Engineer: The target is a DUF2325 domain-containing protein from Priestia koreensis, with this sequence: MKKTVAIFGGDKESTYKQLGKKNGCDVLFHNGKARNGGTVKAFQPLVNKADFCIVLLGSIGHISQDLIKELGKELGKPVIFQPGKGVSAALRKGLELVEVV

The starting binder is a nanobody: EVQLVESGGGLVQPGGSLRLSCAASGFTISSYDMAWFRQAPGKEREFVAESGTDGSEAYGASVVGRFTMSRDDSKNTVYLQMNSLRAEDTAVYYCAAFKPLGRWKNADYWGQGTLVTVSS

Modelled complex:
């Protein structure tokens, strides 16, 4: 089954989607900025659709990071907190977590 | 000689907390991705958490929001803070080390494990 990742933070959506395509993974993206400091409406649909989440540290505020962590807990999704330059490594880690072998 | 020695396991009530430690000797954890895994009786080993040399942290679905992994390179030790414990967290917890960019299922070193029992 093809997996879906939600990537939060950063500004390189097309790069992230190309990395996902290379790894057979659909990518949902949000830059992590939400009006009034983050909302469930902005993040929940993405976390809900995803098989796992990547949070790019350094490009997303702590309120949004905490919200995504809580959504991962509530919706049962693994979360990877990755310093901003390691998206390819985070993607491979997340796929390893959710692949049935 | 390389060793990973887990400690801090025990019996705790649901909703309680424990902190596990894993002390390393014979190598320096600063050069390794460090992880916690667990295995309940009759189940396959399950990924719990990872702390990467690049500052990354990863958490499995069953523990995210409840467990926090940390490392103290000056003490050559990693920790797992387990909060809001549930009966399904009962397992033997293993510390593991792998080369950076490696696959955690093929860890270079494993500890002996420490038993955590969550029971009323």
């Amino acid at each position: 089954m093809k997996k879906t990742v939600a990537i939060f933070g950063g500004d390189k959506e097309s790069t992230y989607k190309q990395l996902g395509k290379k790894n057979g993974c659909d990518v949902l993206f949000h830059n992590g900025k939400a009006r009034n400091g983050g909302t469930v409406k902005a993040f929940q649909p993405l976390v809900n659709k995803a098989d796992f989440c990547i949070v790019l540290l350094g490009s997303i505020g702590h309120i949004s990071q905490d919200l995504i962590k809580e959504l991962g807990k509530e919706l049962g999704k693994p979360v990877i907190f990755q310093p901003g330059k390691g998206v390819s490594a985070a993607l491979r880690k997340g796929l390893e977590l959710v692949e049935v072998v | 000689e390389v060793q990973l020695v887990e400690s801090g396991g025990g019996l705790v009530q649901p909703g309680g907390s424990l902190r596990l430690s894993c002390a390393a000797s014979g190598f320096t954890i600063s050069s390794y991705d460090m992880a916690w895994f667990r295995q309940a009786p009759g189940k396959e080993r399950e990924f719990v958490a990872e702390s990467g040399t690049d500052g990354s942290e990863a958490y499995g679905a069953s523990v995210v929001g409840r467990f926090t992994m940390s490392r103290d390179d000056s003490k050559n030790t990693v920790y797992l803070q387990m909060n809001s414990l549930r009966a399904e967290d009962t397992a033997v917890y293993y510390c593991a080390a792998f080369k950076p960019l490696g696959r955690w299922k093929n860890a270079d070193y494993w500890g002996q494990g420490t038993l955590v029992t969550v029971s009323s």

Where do the two meet?

Analyst: All structures and outcomes here are computed predictions, so real binding may differ. Numbering is sequential along each chain, with no antibody scheme.

The site centers on the target strand V79 to Q82, with neighboring loops and helices. The binder's CDR2 pairs with that strand, backbone to backbone. Binder framework residues A61, V64 and R66 rest against the target stretch from G72 to V79. On a target helix, K93 forms a salt bridge with binder E50, L97 meets binder F47, and both E96 and L97 meet CDR3.

Engineer: Where does the D54W/R103L variant stand against the starting design, our first baseline?

Analyst: Far behind in predicted binding. In the baseline, binder D54 in CDR2 hydrogen-bonds to target Q82, while R103 in CDR3 lies against target E96, close to the like charge of target R92. The variant has no reliable placement on the target. Leucine should remove the repulsion, but tryptophan cannot accept a hydrogen bond as aspartate does. Either substitution could be responsible.

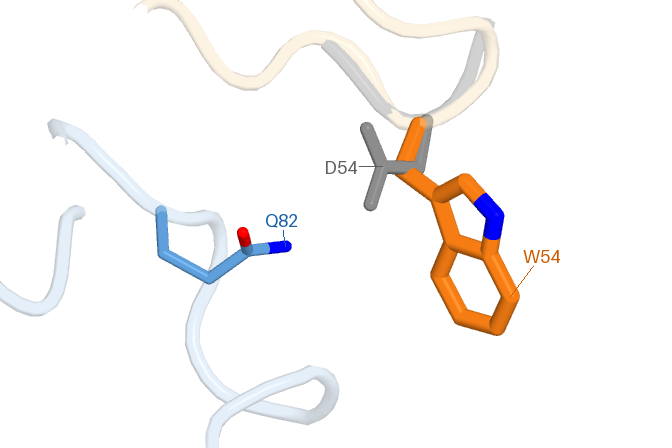
D54W is overlaid on the baseline pose near target Q82, with the old side chain gray, the new one orange and the target residue blue. Throughout, dashed lines are the polar contacts of just the one model drawn; some don't hold up in repeat predictions, and the text doesn't count them.

Engineer: After L101F/R103G, how well does the nanobody bind?

Analyst: Much less well, the predictions say. Of these CDR3 residues, L101 only grazes target R92, and R103 leans on target E96. No dependable complex emerges afterward. Glycine may loosen the loop, or the phenylalanine ring may be hard to accommodate.

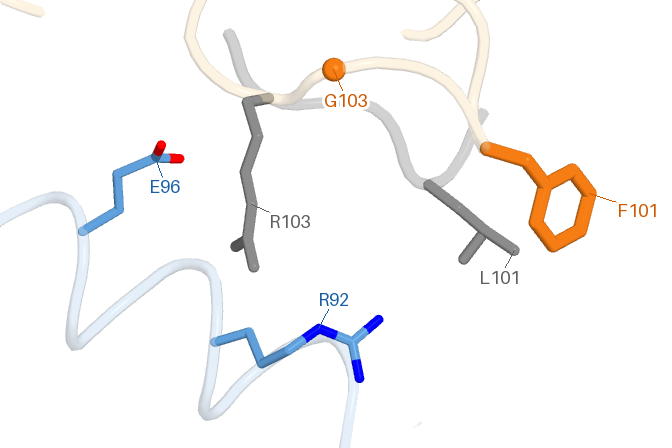
L101F/R103G is overlaid on the baseline pose beside target R92 and E96.

Engineer: With G52L/W104Y, would the complex be more or less stable?

Analyst: It is predicted to be far less stable. Binder G52 in CDR2 has no lasting target contact, whereas W104 in CDR3 covers target E96 and L97 and hydrogen-bonds to E96. The variant's docking is uncertain. Tyrosine may not reproduce the tryptophan's fit, or a side chain at 52 may distort CDR2.

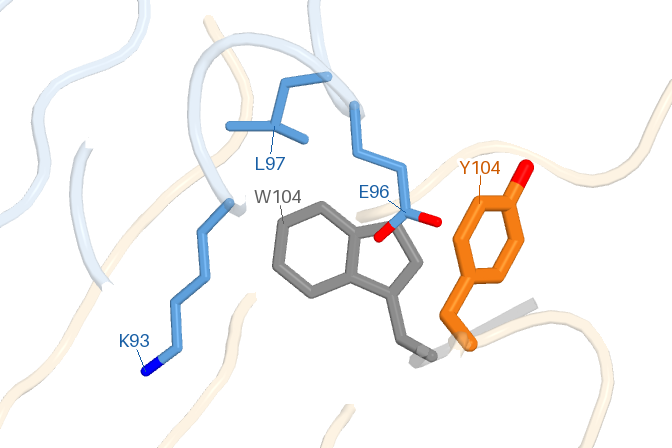
W104Y is superimposed on the baseline pose with target K93, E96 and L97.

Engineer: Where does D33N/W104L stand relative to the baseline?

Analyst: Ahead in predicted binding, so both substitutions enter the baseline. Binder L104 still sits against target E96 and L97, and the hydrogen bond to E96 now involves the backbone. A smaller aliphatic side chain plausibly settles more comfortably against this helix. Position 33 in CDR1 has no persistent target contact before or after, but removing its charge could help indirectly, so leucine cannot take sole credit.

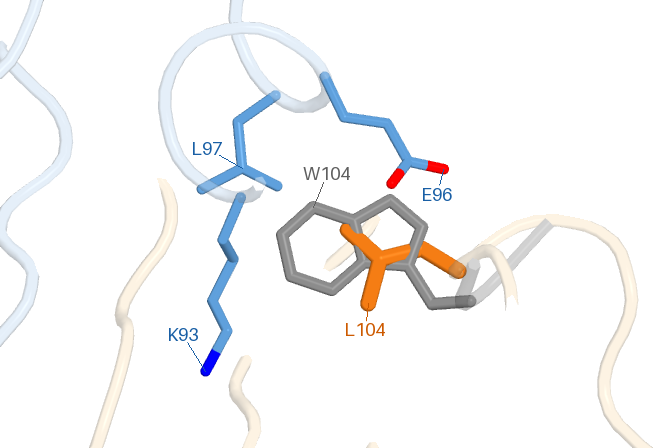
W104L is shown with target K93, E96 and L97.

Engineer: How well does it bind after S56V/L104F?

Analyst: Binding is expected to be much weaker. Binder S56 in CDR2 touches target Q82 and hydrogen-bonds to target K93, which valine's side chain cannot do. Phenylalanine puts a rigid ring where L104 meets the target helix. Either might hurt, but the variant's placement is too uncertain to reveal new contacts.

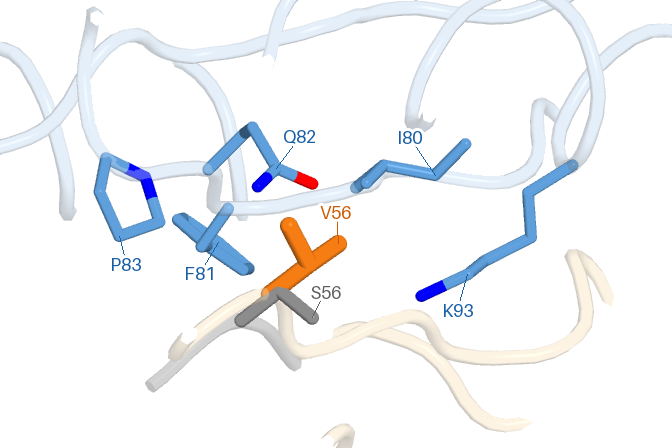
S56V is overlaid on the baseline pose among target I80, F81, Q82, P83 and K93.

Engineer: Would S56Q/A58S make the complex more or less stable?

Analyst: Far less stable, as modelled, with no well-defined arrangement. Glutamine remains polar but may be too long for serine's place by target Q82 and K93. Binder A58, also in CDR2, rests its methyl group on target I80, a hydrophobic neighbor that may suit a hydroxyl poorly.

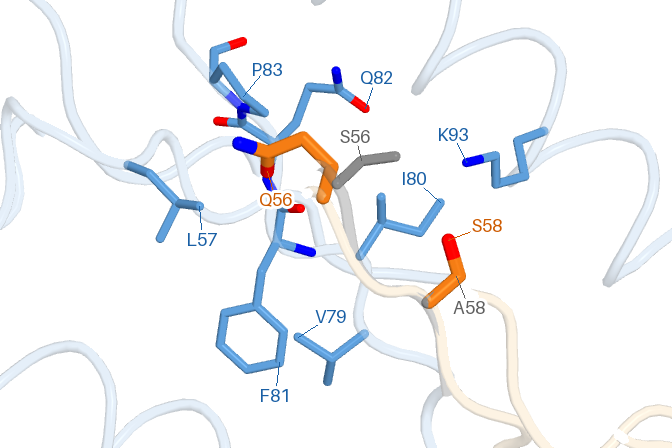
S56Q/A58S is superimposed on the baseline pose with target L57, V79, I80, F81, Q82, P83 and K93.

Engineer: How does F98I/R103S compare with the baseline?

Analyst: It comes out ahead in predicted binding and becomes the baseline, keeping D33N/W104L. Binder R103 only brushes target E96 in the preceding baseline, whereas S103 hydrogen-bonds to it. A short hydroxyl side chain may be better placed for this glutamate than a long, mobile arginine, despite the latter's complementary charge. Position 98 in CDR3 makes no sustained target contact as either residue, though it might contribute by shaping the loop.

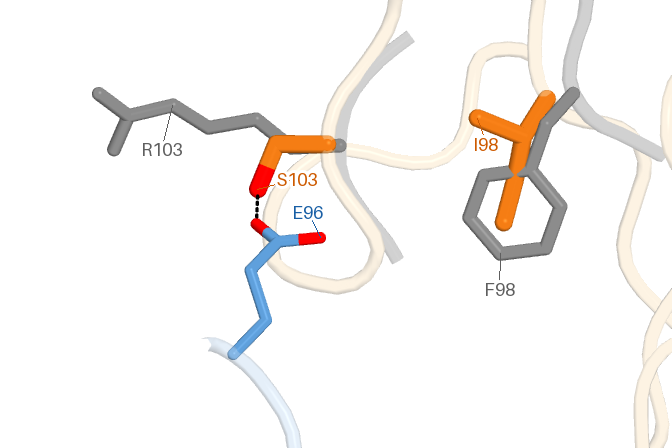
F98I/R103S is shown with target E96.

Engineer: After E57D/A58L, how well does it bind?

Analyst: Much less well, by prediction. Binder E57 in CDR2 pairs its backbone with target F81, next to where A58 meets target I80. The variant finds no convincing position. Leucine matches isoleucine's hydrophobicity but may be too bulky here, and aspartate generally favors strands less than glutamate does.

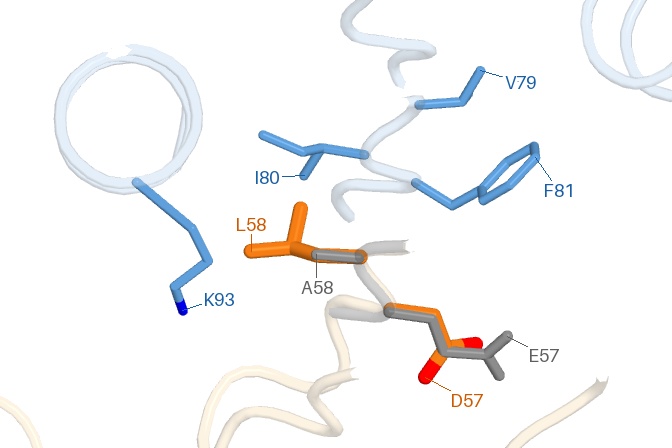
E57D/A58L is overlaid on the baseline pose near target V79, I80, F81 and K93.

Engineer: If E50D/S103D goes in, is the complex more or less stable?

Analyst: Its computed stability is far lower, and its geometry is unresolved. In the baseline, binder E50 in CDR2 lies against target K93 and forms the salt bridge. Aspartate keeps the charge but has less reach. At 103, it replaces a hydrogen-bond donor with a negative charge that could repel target E96.

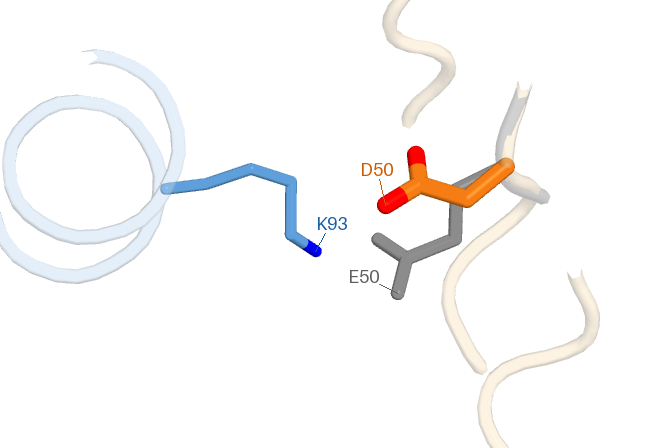
E50D is overlaid on the baseline pose beside target K93.

Engineer: And where does E50D/S103Y stand?

Analyst: Far behind the baseline in predicted binding, again without a trustworthy placement. The same links to target K93 and E96 are at stake. Tyrosine is neutral, so repulsion at 103 cannot explain both results. That casts suspicion on the shared E50D, although tyrosine's bulk could be harmful in itself.

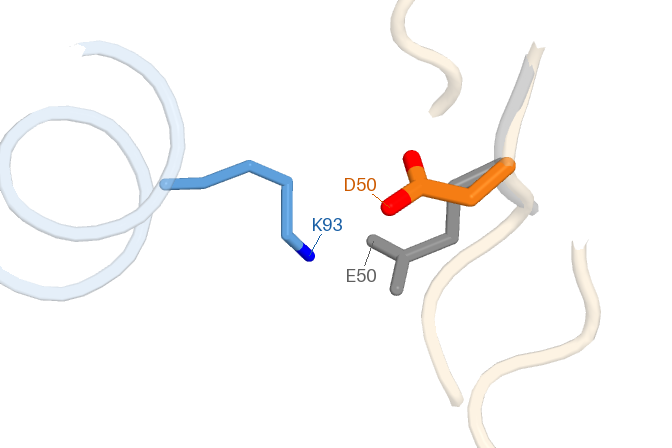
E50D from this variant is superimposed on the baseline pose with target K93.

Engineer: How well does the Y59N/S103L variant bind?

Analyst: Much more weakly than the baseline, according to the predictions. Binder N59 in CDR2 keeps the backbone hydrogen bond to target V79 but loses tyrosine's packing against target F81. L103 touches target E96 without serine's hydrogen bond. A hydrophobic partner now faces a polar side chain and a charged partner a nonpolar one, and either mismatch could explain the loss.

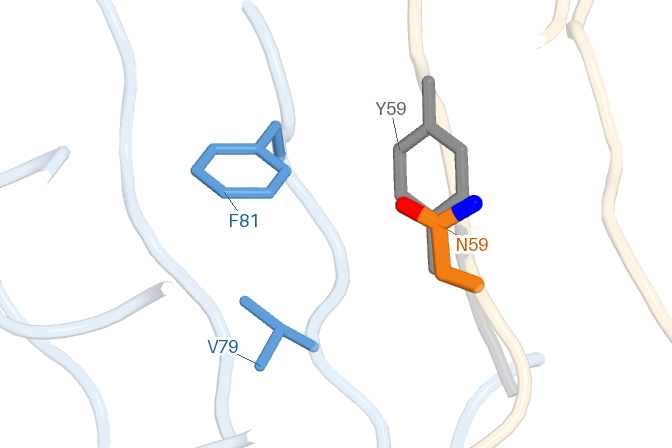
Y59N is shown with target V79 and F81.

Engineer: Would E50G/E57I raise or lower the stability of the complex?

Analyst: It is expected to lower it greatly. Binder G50 gives up both the packing and the salt bridge with target K93, and the nanobody shifts on the target. I57 retains the backbone bond to target F81. The missing K93 interaction is therefore the likelier cause, though it is not isolated.

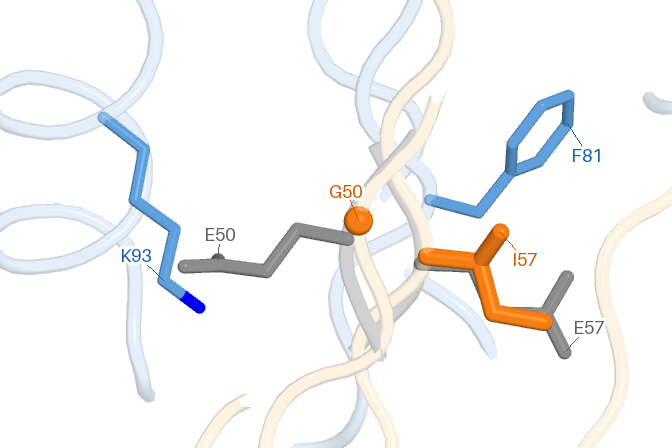
E50G/E57I is shown with target F81 and K93.

Engineer: Where does E57T/L104Y fall relative to the baseline?

Analyst: Far behind in modelled binding, with no clear docking. Threonine suits strands and could in principle keep the backbone bond from binder 57 to target F81. Tyrosine at 104 again accompanies a large loss, suggesting that it fits poorly against target E96 and L97, but E57T may also contribute.

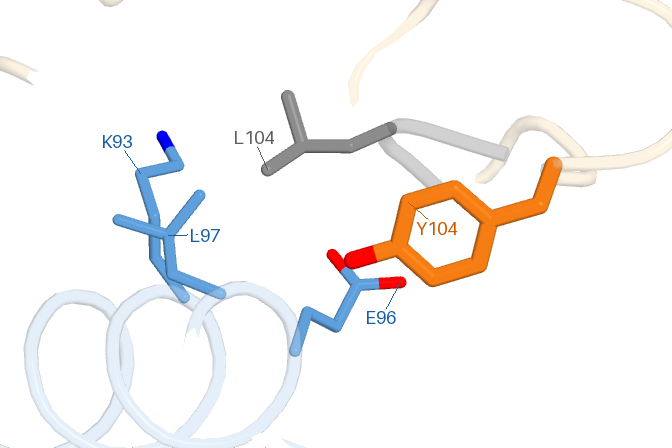
L104Y is overlaid on the baseline pose near target K93, E96 and L97.

Engineer: After S56N/A58N, how well does it bind?

Analyst: Predicted binding is far weaker. In the current baseline, binder S56 contacts target Q82, without its earlier hydrogen bond to K93, and A58 contacts target I80. The variant cannot be placed reliably. Both asparagines add bulk, perhaps more than the paired strands leave room for.

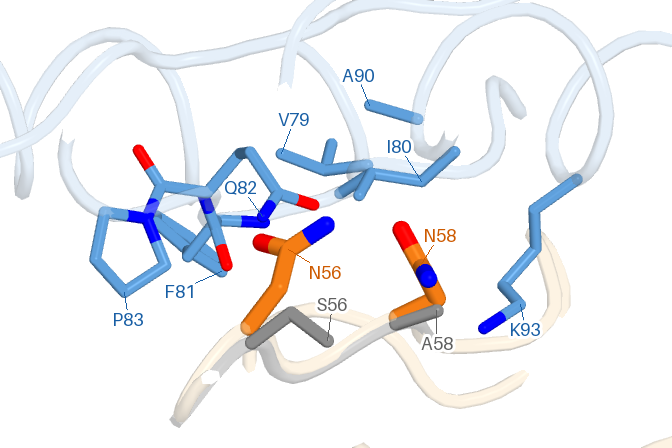
S56N/A58N is superimposed on the baseline pose with target V79, I80, F81, Q82, P83, A90 and K93.

Engineer: With E57R/A58P, would the complex be more or less stable?

Analyst: Much less stable in the predictions, which settle on no firm arrangement. Proline lacks a backbone NH and restricts the chain, so replacing the alanine on target I80 could disrupt the flanking bonds to target F81 and V79. Arginine also reverses the charge at binder position 57, with an effect that cannot be separated out.

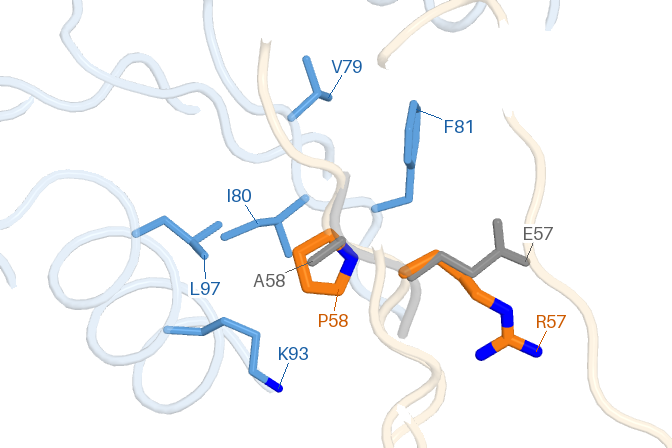
E57R/A58P is overlaid on the baseline pose among target V79, I80, F81, K93 and L97.

Engineer: Where does G55T/K105Y stand?

Analyst: About level in predicted binding, so the baseline stays. Binder G55 in CDR2 skims target F81 and P83, and T55 skims only P83. In CDR3, K105 lightly touches target E96 and E99, whereas Y105 lies against target E96 and V100. The contacts do not explain why this added packing brings no net gain.

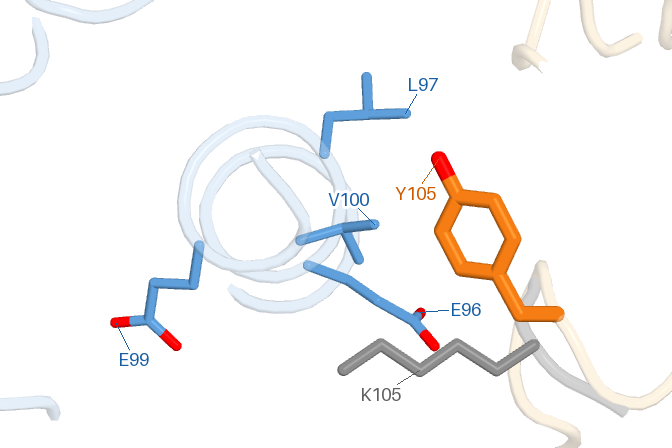
K105Y is shown with target E96, L97, E99 and V100.

Engineer: Which design is best overall?

Analyst: D33N/F98I/R103S/W104L, which is predicted to bind far better than the start and has a confidently modelled interface. Its sequence is: EVQLVESGGGLVQPGGSLRLSCAASGFTISSYNMAWFRQAPGKEREFVAESGTDGSEAYGASVVGRFTMSRDDSKNTVYLQMNSLRAEDTAVYYCAAIKPLGSLKNADYWGQGTLVTVSS

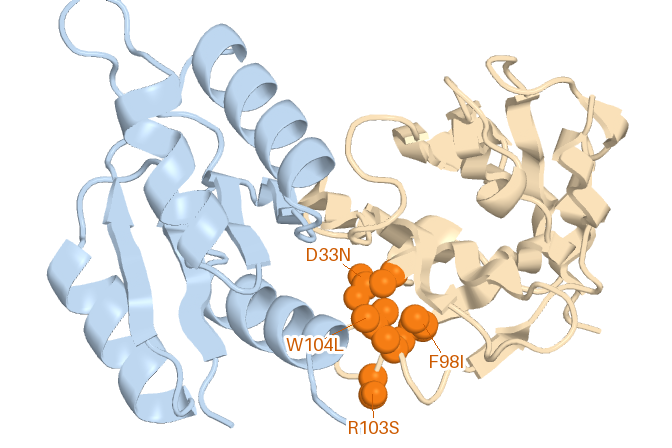
The whole final complex has the target in pale blue and the binder in pale orange, with the D33N/F98I/R103S/W104L side chains as orange spheres.

Engineer: What does this target want from a binder?

Analyst: The predictions favor a CDR2 strand whose backbone at 57 and 59 pairs with target F81 and V79. Around it they favor small side chains, S56 by target Q82 and A58 on target I80, plus aromatic Y59 against target F81 and a glutamate at 50 long enough to reach target K93. Binder D54 keeps its hydrogen bond to target Q82. Framework residues F47, A61, V64 and R66 extend the interface, though no variant probes them.

In CDR3, the favored residues are a small hydrogen-bond donor at 103 for target E96 and leucine at 104 against target E96 and L97, accompanied by binder N33 and I98.

The predictions argue against enlarging binder 56 or 58, putting proline in the strand, shortening E50, removing the ring at 59, or placing phenylalanine or tyrosine at 104. They also disfavor glycine, aspartate, leucine and tyrosine at 103. Because every variant pairs two substitutions, each preference at a single position remains an inference.